Interface mutations in a minibinder against an SCP2 sterol-binding domain-containing protein

The binder covers a mostly helical surface on the SCP2 sterol-binding domain-containing protein of an Anaerolineales bacterium, where exposed nonpolar side chains are bordered by charged and polar ones. All structures and effects on binding described here are a computational model's estimates, plausible but unmeasured.

Target sequence: MAFFRTTKQLYVVVEQLFFRIMEEDARAGEAMASSRMLVHMQTTEPEGLIVINGRVQPVRFLFGVNESSPDLQVTLSGDALHQILLGELGLRQAMSLKQLQVKGPIFKMMLLLPLFQHTQRIYPTILREQGLR

Starting minibinder, 92 residues: MEKSLAEQLKKAFKDRFINHDDDAIEAVLIALYMYEKHEDEDSKEVAKAVVSTIKSYSKNPADIFEKAYSKIPDDDEDAKKVLEKMLKELKQ

Predicted structure:
């Protein structure tokens, strides 16, 4: 059974992650906007599209809306996202196993890695707040 | 890029690598993936910059690299050779 039972549940969790990181770390928001990247996170099981628009200030987050061609497209299942955010599945391992697929200039992913690692630290708190553990 | 990739990575990772060994270990593993699987010069430059930044800012770089090495599967000899090569290239 997939961890995120619905696309709406996935979007709520991810939105809360983004809002929490933006509240707790002004540098994360500034780093994302300075990247000038537009990132598509395409999920399966449940199917979803999360857009991180770093081409604008302040950065925008869109859920289920495909407005622009991305600089970087990341594709993964809901379960892979969950395991990656928990730190149970490493990013290198996920890419090697094709559980995380990256399309675009992959080296730009490293510029976002500190933000991602901060997100991993708050993910368990967001799960508890959402009743998902 | 208008700034060198090494300088951008140094700025982005400085506080992380000082205080978060687990973050540094993961960054090495991703750098190995990029160096190993993506032969373009930007990917190689970024991977080398990650290792260089860890050497500059981590409290115990040798421990970081040893732990990253231990997380490479025993049957992934190519990844182990890449890490050894990257470390040799940065001893200069």

The nonpolar patch includes target Ile106, Phe107, Met110, Leu111, Leu113 and Pro114. The starting binder covers it with Leu5, Leu9 and Phe13 from helix 1, Ile30, Tyr33 and Met34 from helix 2, and Val46 from helix 3. Around the edge, it forms salt bridges with target Asp25, Arg27, Arg92 and Arg121. Every mutation is in the binder, and each round builds on the best design so far, called the current lead.

In round 1, predicted affinity for the Phe13Met/Asp23Glu/Glu36Lys variant falls sharply relative to the starting design. Originally, binder Phe13 rests against target Met110, Leu113 and Pro114, while binder Asp23 and Glu36, on helix 2, pair with target Arg121 and Arg92, respectively. The variant cannot be placed reliably on the target, so its contacts are unknown. A lysine facing target Arg92 may be repelled, but its effect cannot be separated from the others.

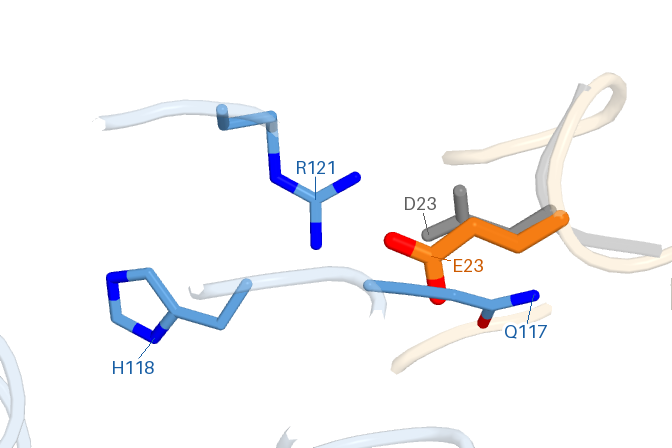
Asp23Glu near target Gln117, His118 and Arg121, with the variant overlaid on the earlier pose, the old side chain in gray, the new one in orange and target residues in blue. Each close-up shows one of several predicted models, with close polar atoms joined by dashes; only those that persist from model to model count as bonds in the text.

In round 2, the modeled complex suggests that Leu5Val leaves binding about the same. The helix 1 leucine lies against target Phe107, whereas the shorter valine only grazes target Leu111. The leucine's contact therefore seems to contribute little, and the starting design remains the current lead.

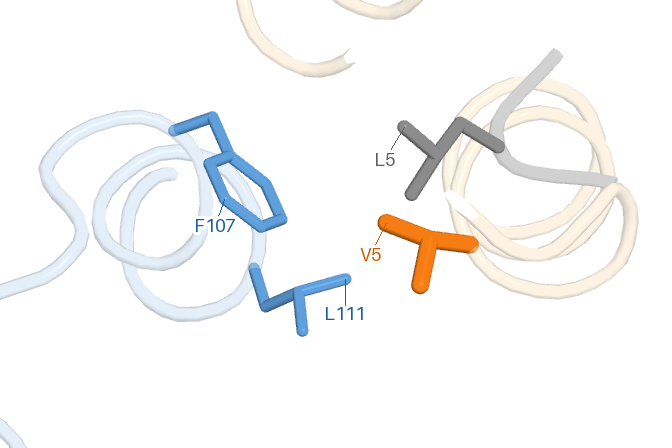
Leu5Val beside target Phe107 and Leu111.

Round 3, Asp23Pro/Glu26Asp/Ile30Phe, leaves predicted affinity greatly diminished. In the current lead, binder Asp23 engages target Gln117 and Arg121, binder Glu26 hydrogen bonds to the backbone of target Leu91, and binder Ile30 fits among target Leu91, Met110 and Leu113. No dependable complex emerges after these helix 2 changes. The phenyl ring may crowd its site, or the shorter aspartate may fall short of its partner.

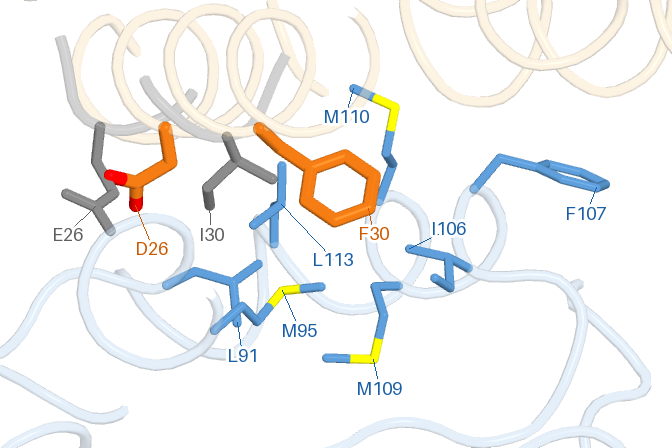
Ile30Phe and Glu26Asp with target residues including Leu91, Met110 and Leu113.

Round 4 tests Asp15Glu/Ile30Thr/Asp76Lys and gives a large computed loss in affinity. Binder Asp15 on helix 1 and Asp76 in a loop start out paired with target Arg27 and Arg92, respectively. The variant has no well-defined binding position. Possible causes include a polar threonine facing nonpolar side chains and a reversed charge beside target Arg92.

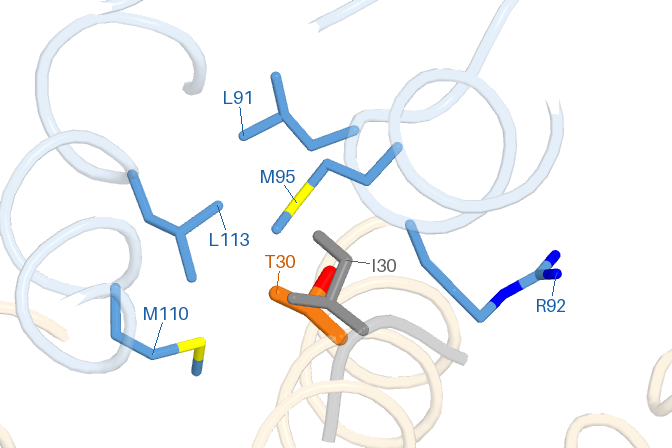
Ile30Thr among target Leu91, Arg92, Met95, Met110 and Leu113.

With the starting design still the baseline in round 5, Glu26Gln raises predicted affinity. The glutamate's hydrogen bond to the backbone of target Leu91 gives way to glutamine packing against target Leu113, and the binder shifts. Binder Val50 reaches target Met110, while binder Leu9 and Phe13 lose some nonpolar contacts. A neutral amide may be easier to accommodate than a charge beside this patch. The variant becomes the current lead.

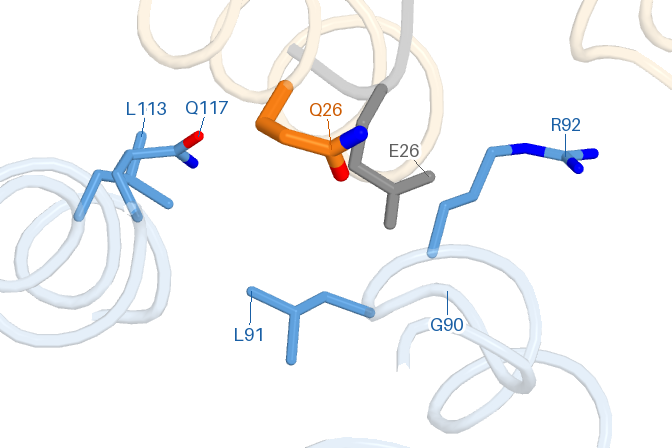
Glu26Gln with target Gly90, Leu91, Arg92, Leu113 and Gln117.

For Leu9Met/Glu36Asp/Ala79Phe in round 6, predicted affinity drops steeply. In the current lead, binder Leu9 touches target Phe107, and target Arg92 pairs with binder Glu36 while brushing Ala79 of binder helix 5. The variant's placement is uncertain. A shorter acid and a bulky ring could both disturb the arrangement around that arginine, though neither is tested alone.

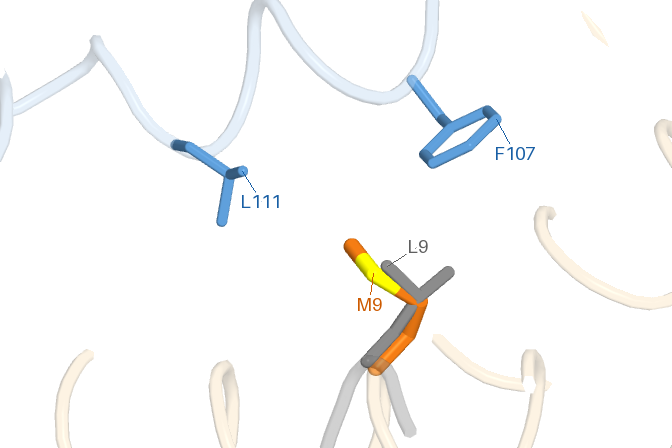
Leu9Met beside target Phe107 and Leu111.

Modeling in round 7 suggests that Arg16His/Asp23Ile/Tyr33Gln loosens binding considerably. Binder Arg16, on helix 1, hydrogen bonds with target Arg27, Ala31, Ser34 and Leu111, whereas histidine merely rests against target Ala31 and Pro114. Binder Ile23 gives up the salt bridge that aspartate makes with target Arg27 in the shifted pose, and binder Gln33 loses the tyrosine's contact with target Ile106. New packing by binder Leu9 and Phe17 apparently does not compensate.

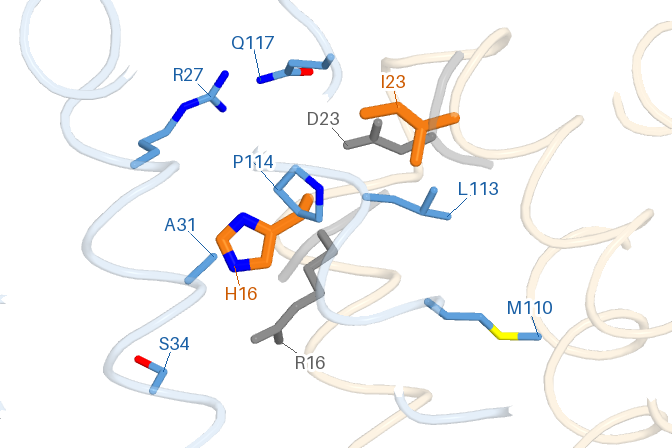
Arg16His and Asp23Ile with target residues including Arg27, Ala31, Ser34, Leu113 and Pro114.

Round 8, His20Ile/Ala31Gln/Leu32Lys, leaves expected affinity far below that of the current lead. Before mutation, binder loop residue His20 hydrogen bonds to target Arg27. On binder helix 2, Ala31 grazes target Met110 and Leu32 lies along target Arg92. The variant yields no trustworthy complex, perhaps because isoleucine cannot make the side-chain hydrogen bond or because lysine brings like charges together.

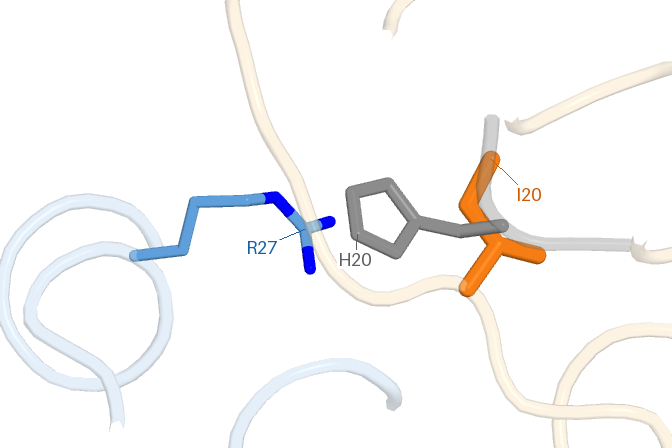
His20Ile near target Arg27, with the variant overlaid on the earlier pose.

Round 9 tests Ala79Val and gives essentially no change in computed affinity. Both side chains make only marginal contact with target Arg92. The salt bridges from binder Glu36 and Asp76 to that arginine disappear, which suggests they are not indispensable and cautions against blaming earlier losses on them alone. The mutation is not kept.

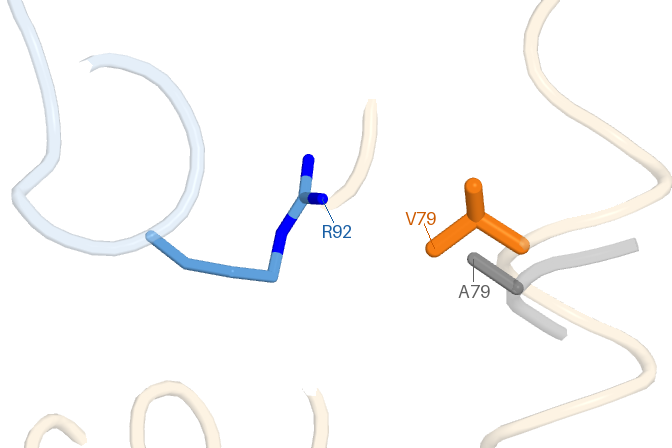
Ala79Val beside target Arg92.

Against the current lead in round 10, Asp23Ala/Ile30Leu/Leu32Val lowers predicted affinity. Binder Leu30 keeps the isoleucine's contact with target Met110 and adds target Leu91 and Met109, while binder Val32 still meets target Arg92. However, alanine removes the salt bridge to target Arg27, and binder Val46 loses target Phe107 and Met110. These losses may outweigh the added packing.

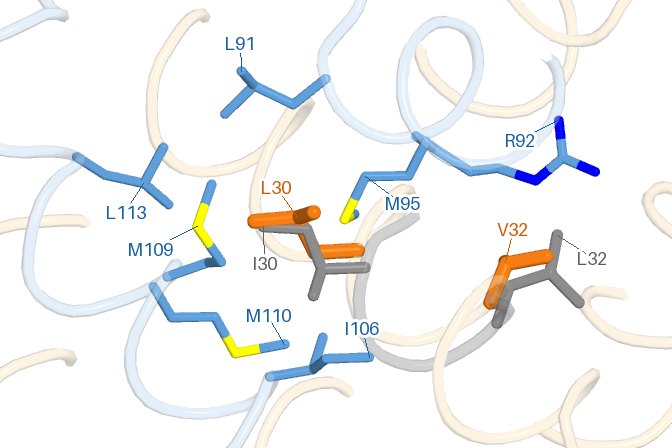
Ile30Leu and Leu32Val with target residues including Leu91, Arg92, Met109 and Met110.

For Arg16Tyr/Asp22His/Ala31Ile in round 11, modeled affinity falls a long way. Binder Asp22 and Ala31, on helix 2, initially just brush target Gln117 and Met110, whereas binder Arg16 is extensively hydrogen bonded. The variant finds no reliable orientation. Tyrosine is unlikely to reproduce the arginine's bonds, and a larger residue at binder position 31 may not fit.

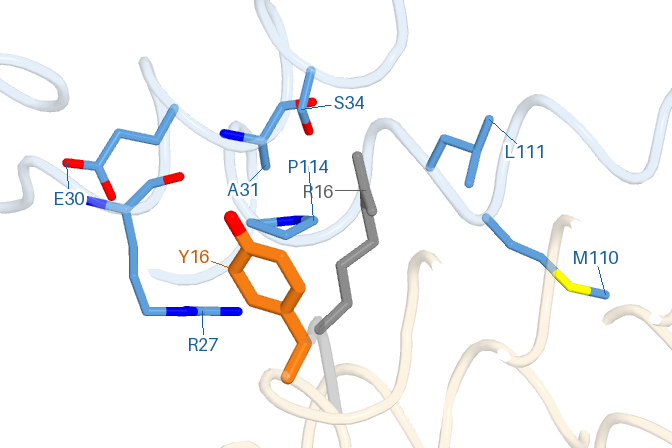
Arg16Tyr overlaid on the earlier pose, with target residues including Arg27, Ala31, Ser34 and Leu111.

In round 12, the modeled complex suggests that Leu29Glu makes little difference to binding. The helix 2 leucine lies against target Arg92, but glutamate hardly reaches it and forms no salt bridge despite the opposite charge. Binder Asp22 gains contact with target Gln117. The current lead still carries only Glu26Gln.

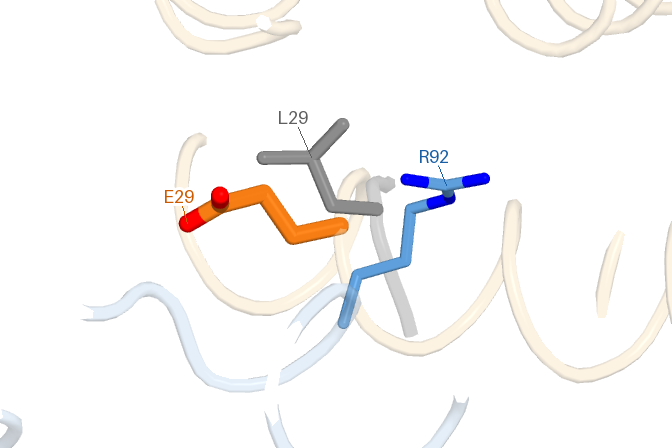
Leu29Glu beside target Arg92.

Round 13, Leu5Phe/Glu7Lys/Ile30Leu, leaves predicted affinity improved. Binder Leu5 has no persistent contact in the current lead, but phenylalanine reaches target Phe107 and Leu111. Binder Leu30 extends the isoleucine's contact with target Met110 to Met109 and Leu113, while position 7 of binder helix 1 makes no lasting contact either way. The pose shifts again, bringing binder Met1 onto target Phe107 and binder Leu9 onto target Met110 and Leu111. Fuller nonpolar coverage is a likely explanation, although no single mutation can be credited, and Ile30Leu also appears in the unfavorable round 10. All three are carried forward.

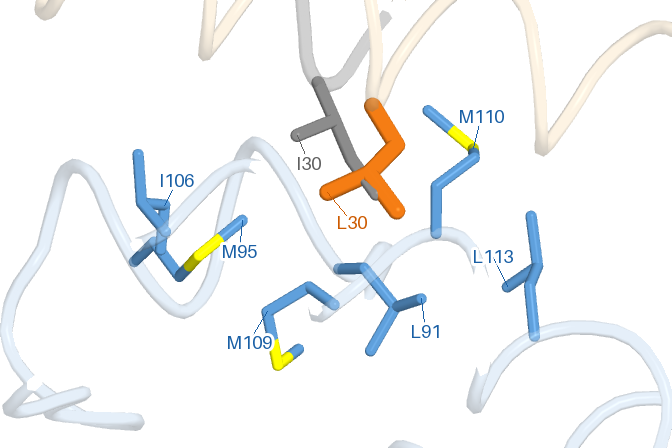
Ile30Leu among target Leu91, Met95, Ile106, Met109, Met110 and Leu113.

Round 14 tests Phe13Leu/Asp23Gln/Met34Leu and gives a computed gain in affinity. Binder Leu13 loses the phenylalanine's contacts with target Met110, Leu113 and Pro114, but binder Phe17 now covers that surface. Binder Asp23, paired with target Arg121 again in the current lead, becomes a glutamine lying against target Leu113 and Gln117. Binder Leu34 keeps the methionine's contacts with target Ile106 and Phe107 but not Met110. The mutated residues' own contacts do not explain the gain. It may come from the repacking, or from binder Arg16 no longer sitting near the like charge of target Arg121. This variant becomes the current lead.

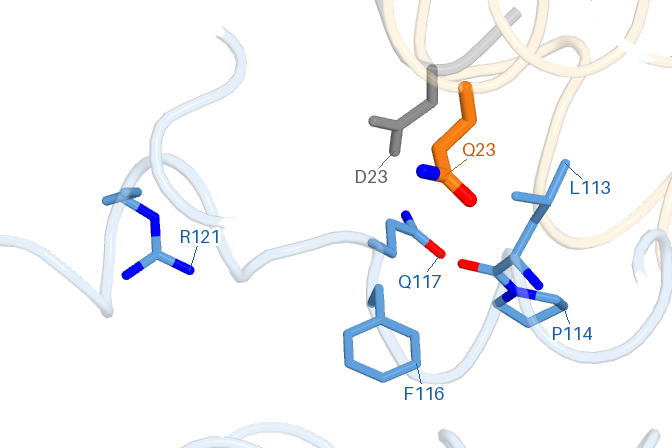
Asp23Gln with target Leu113, Pro114, Phe116, Gln117 and Arg121.

From that baseline in round 15, Arg16Lys/Leu29Ile/Glu36Met greatly lowers predicted affinity. In the current lead, binder Arg16 pairs with target Asp25, hydrogen bonds to target Gln117 and rests on target Pro114. Binder Glu36 pairs with target Arg92, which binder Leu29 only skims. The variant cannot be positioned with confidence. Lysine keeps the charge but lacks arginine's broad hydrogen-bonding group, which may matter alongside the lost acid.

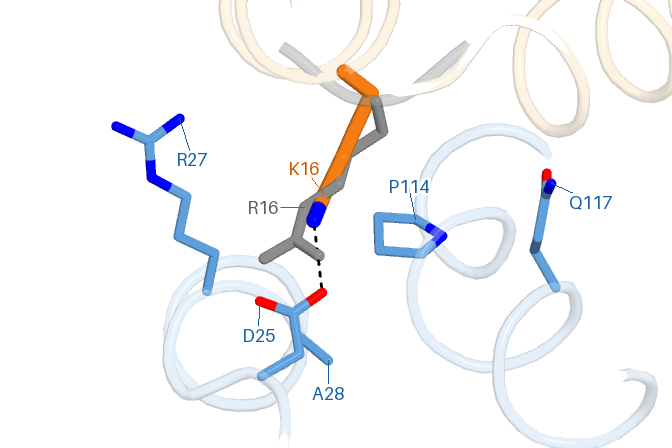
Arg16Lys with target Asp25, Arg27, Ala28, Pro114 and Gln117.

For Tyr33Val in round 16, predicted affinity falls sharply. The helix 2 tyrosine spans target Arg92, Met95 and Ile106, whereas valine misses Ile106. Binder Lys37 and Leu30 pick up contacts, but on helix 1, binder Gln8, Lys11 and Phe17 lose target Ser34, Glu30 and Met110, respectively. This isolated change suggests that the large ring both covers its own site and helps seat the whole binder. The mutation is not kept.

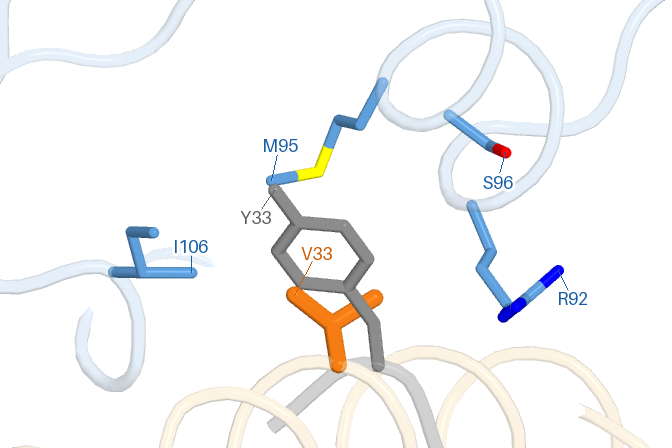
Tyr33Val with target Arg92, Met95, Ser96 and Ile106.

The best design overall comes from round 14 and carries Leu5Phe/Glu7Lys/Phe13Leu/Asp23Gln/Glu26Gln/Ile30Leu/Met34Leu. It is predicted to bind far better than the starting design, and its interface is modeled with confidence.

Final sequence: MEKSFAKQLKKALKDRFINHDDQAIQAVLLALYLYEKHEDEDSKEVAKAVVSTIKSYSKNPADIFEKAYSKIPDDDEDAKKVLEKMLKELKQ

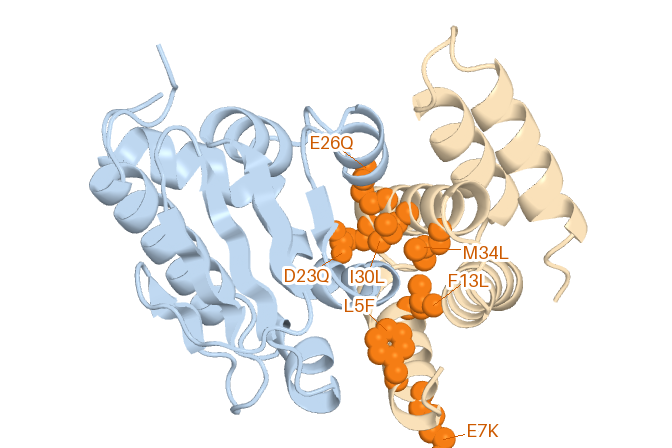
The whole final complex, with the target in pale blue, the binder in pale orange and side chains that differ from the start as orange spheres.

The predictions favor a binder that broadly covers the nonpolar target surface from Ile106 to Pro114. In the best design, that means aromatic side chains at binder positions 5 and 17 and aliphatic ones at 9, 30, 34, 46 and 50. The clearest preferences, each from a single mutation, are for tyrosine over valine at binder position 33 and neutral glutamine over glutamate at 26. At the rim, the predictions favor keeping binder Arg16, which reaches target Asp25 and Gln117, although its replacements are all tested alongside other mutations. Binder Leu32, Glu36 and Asp76 offer target Arg92 compatible packing and charge, even if the salt bridges appear dispensable. On the weaker evidence of combined mutations, the changes to avoid are lysine near target Arg92, a polar or aromatic residue at binder position 30, and added bulk at binder position 31.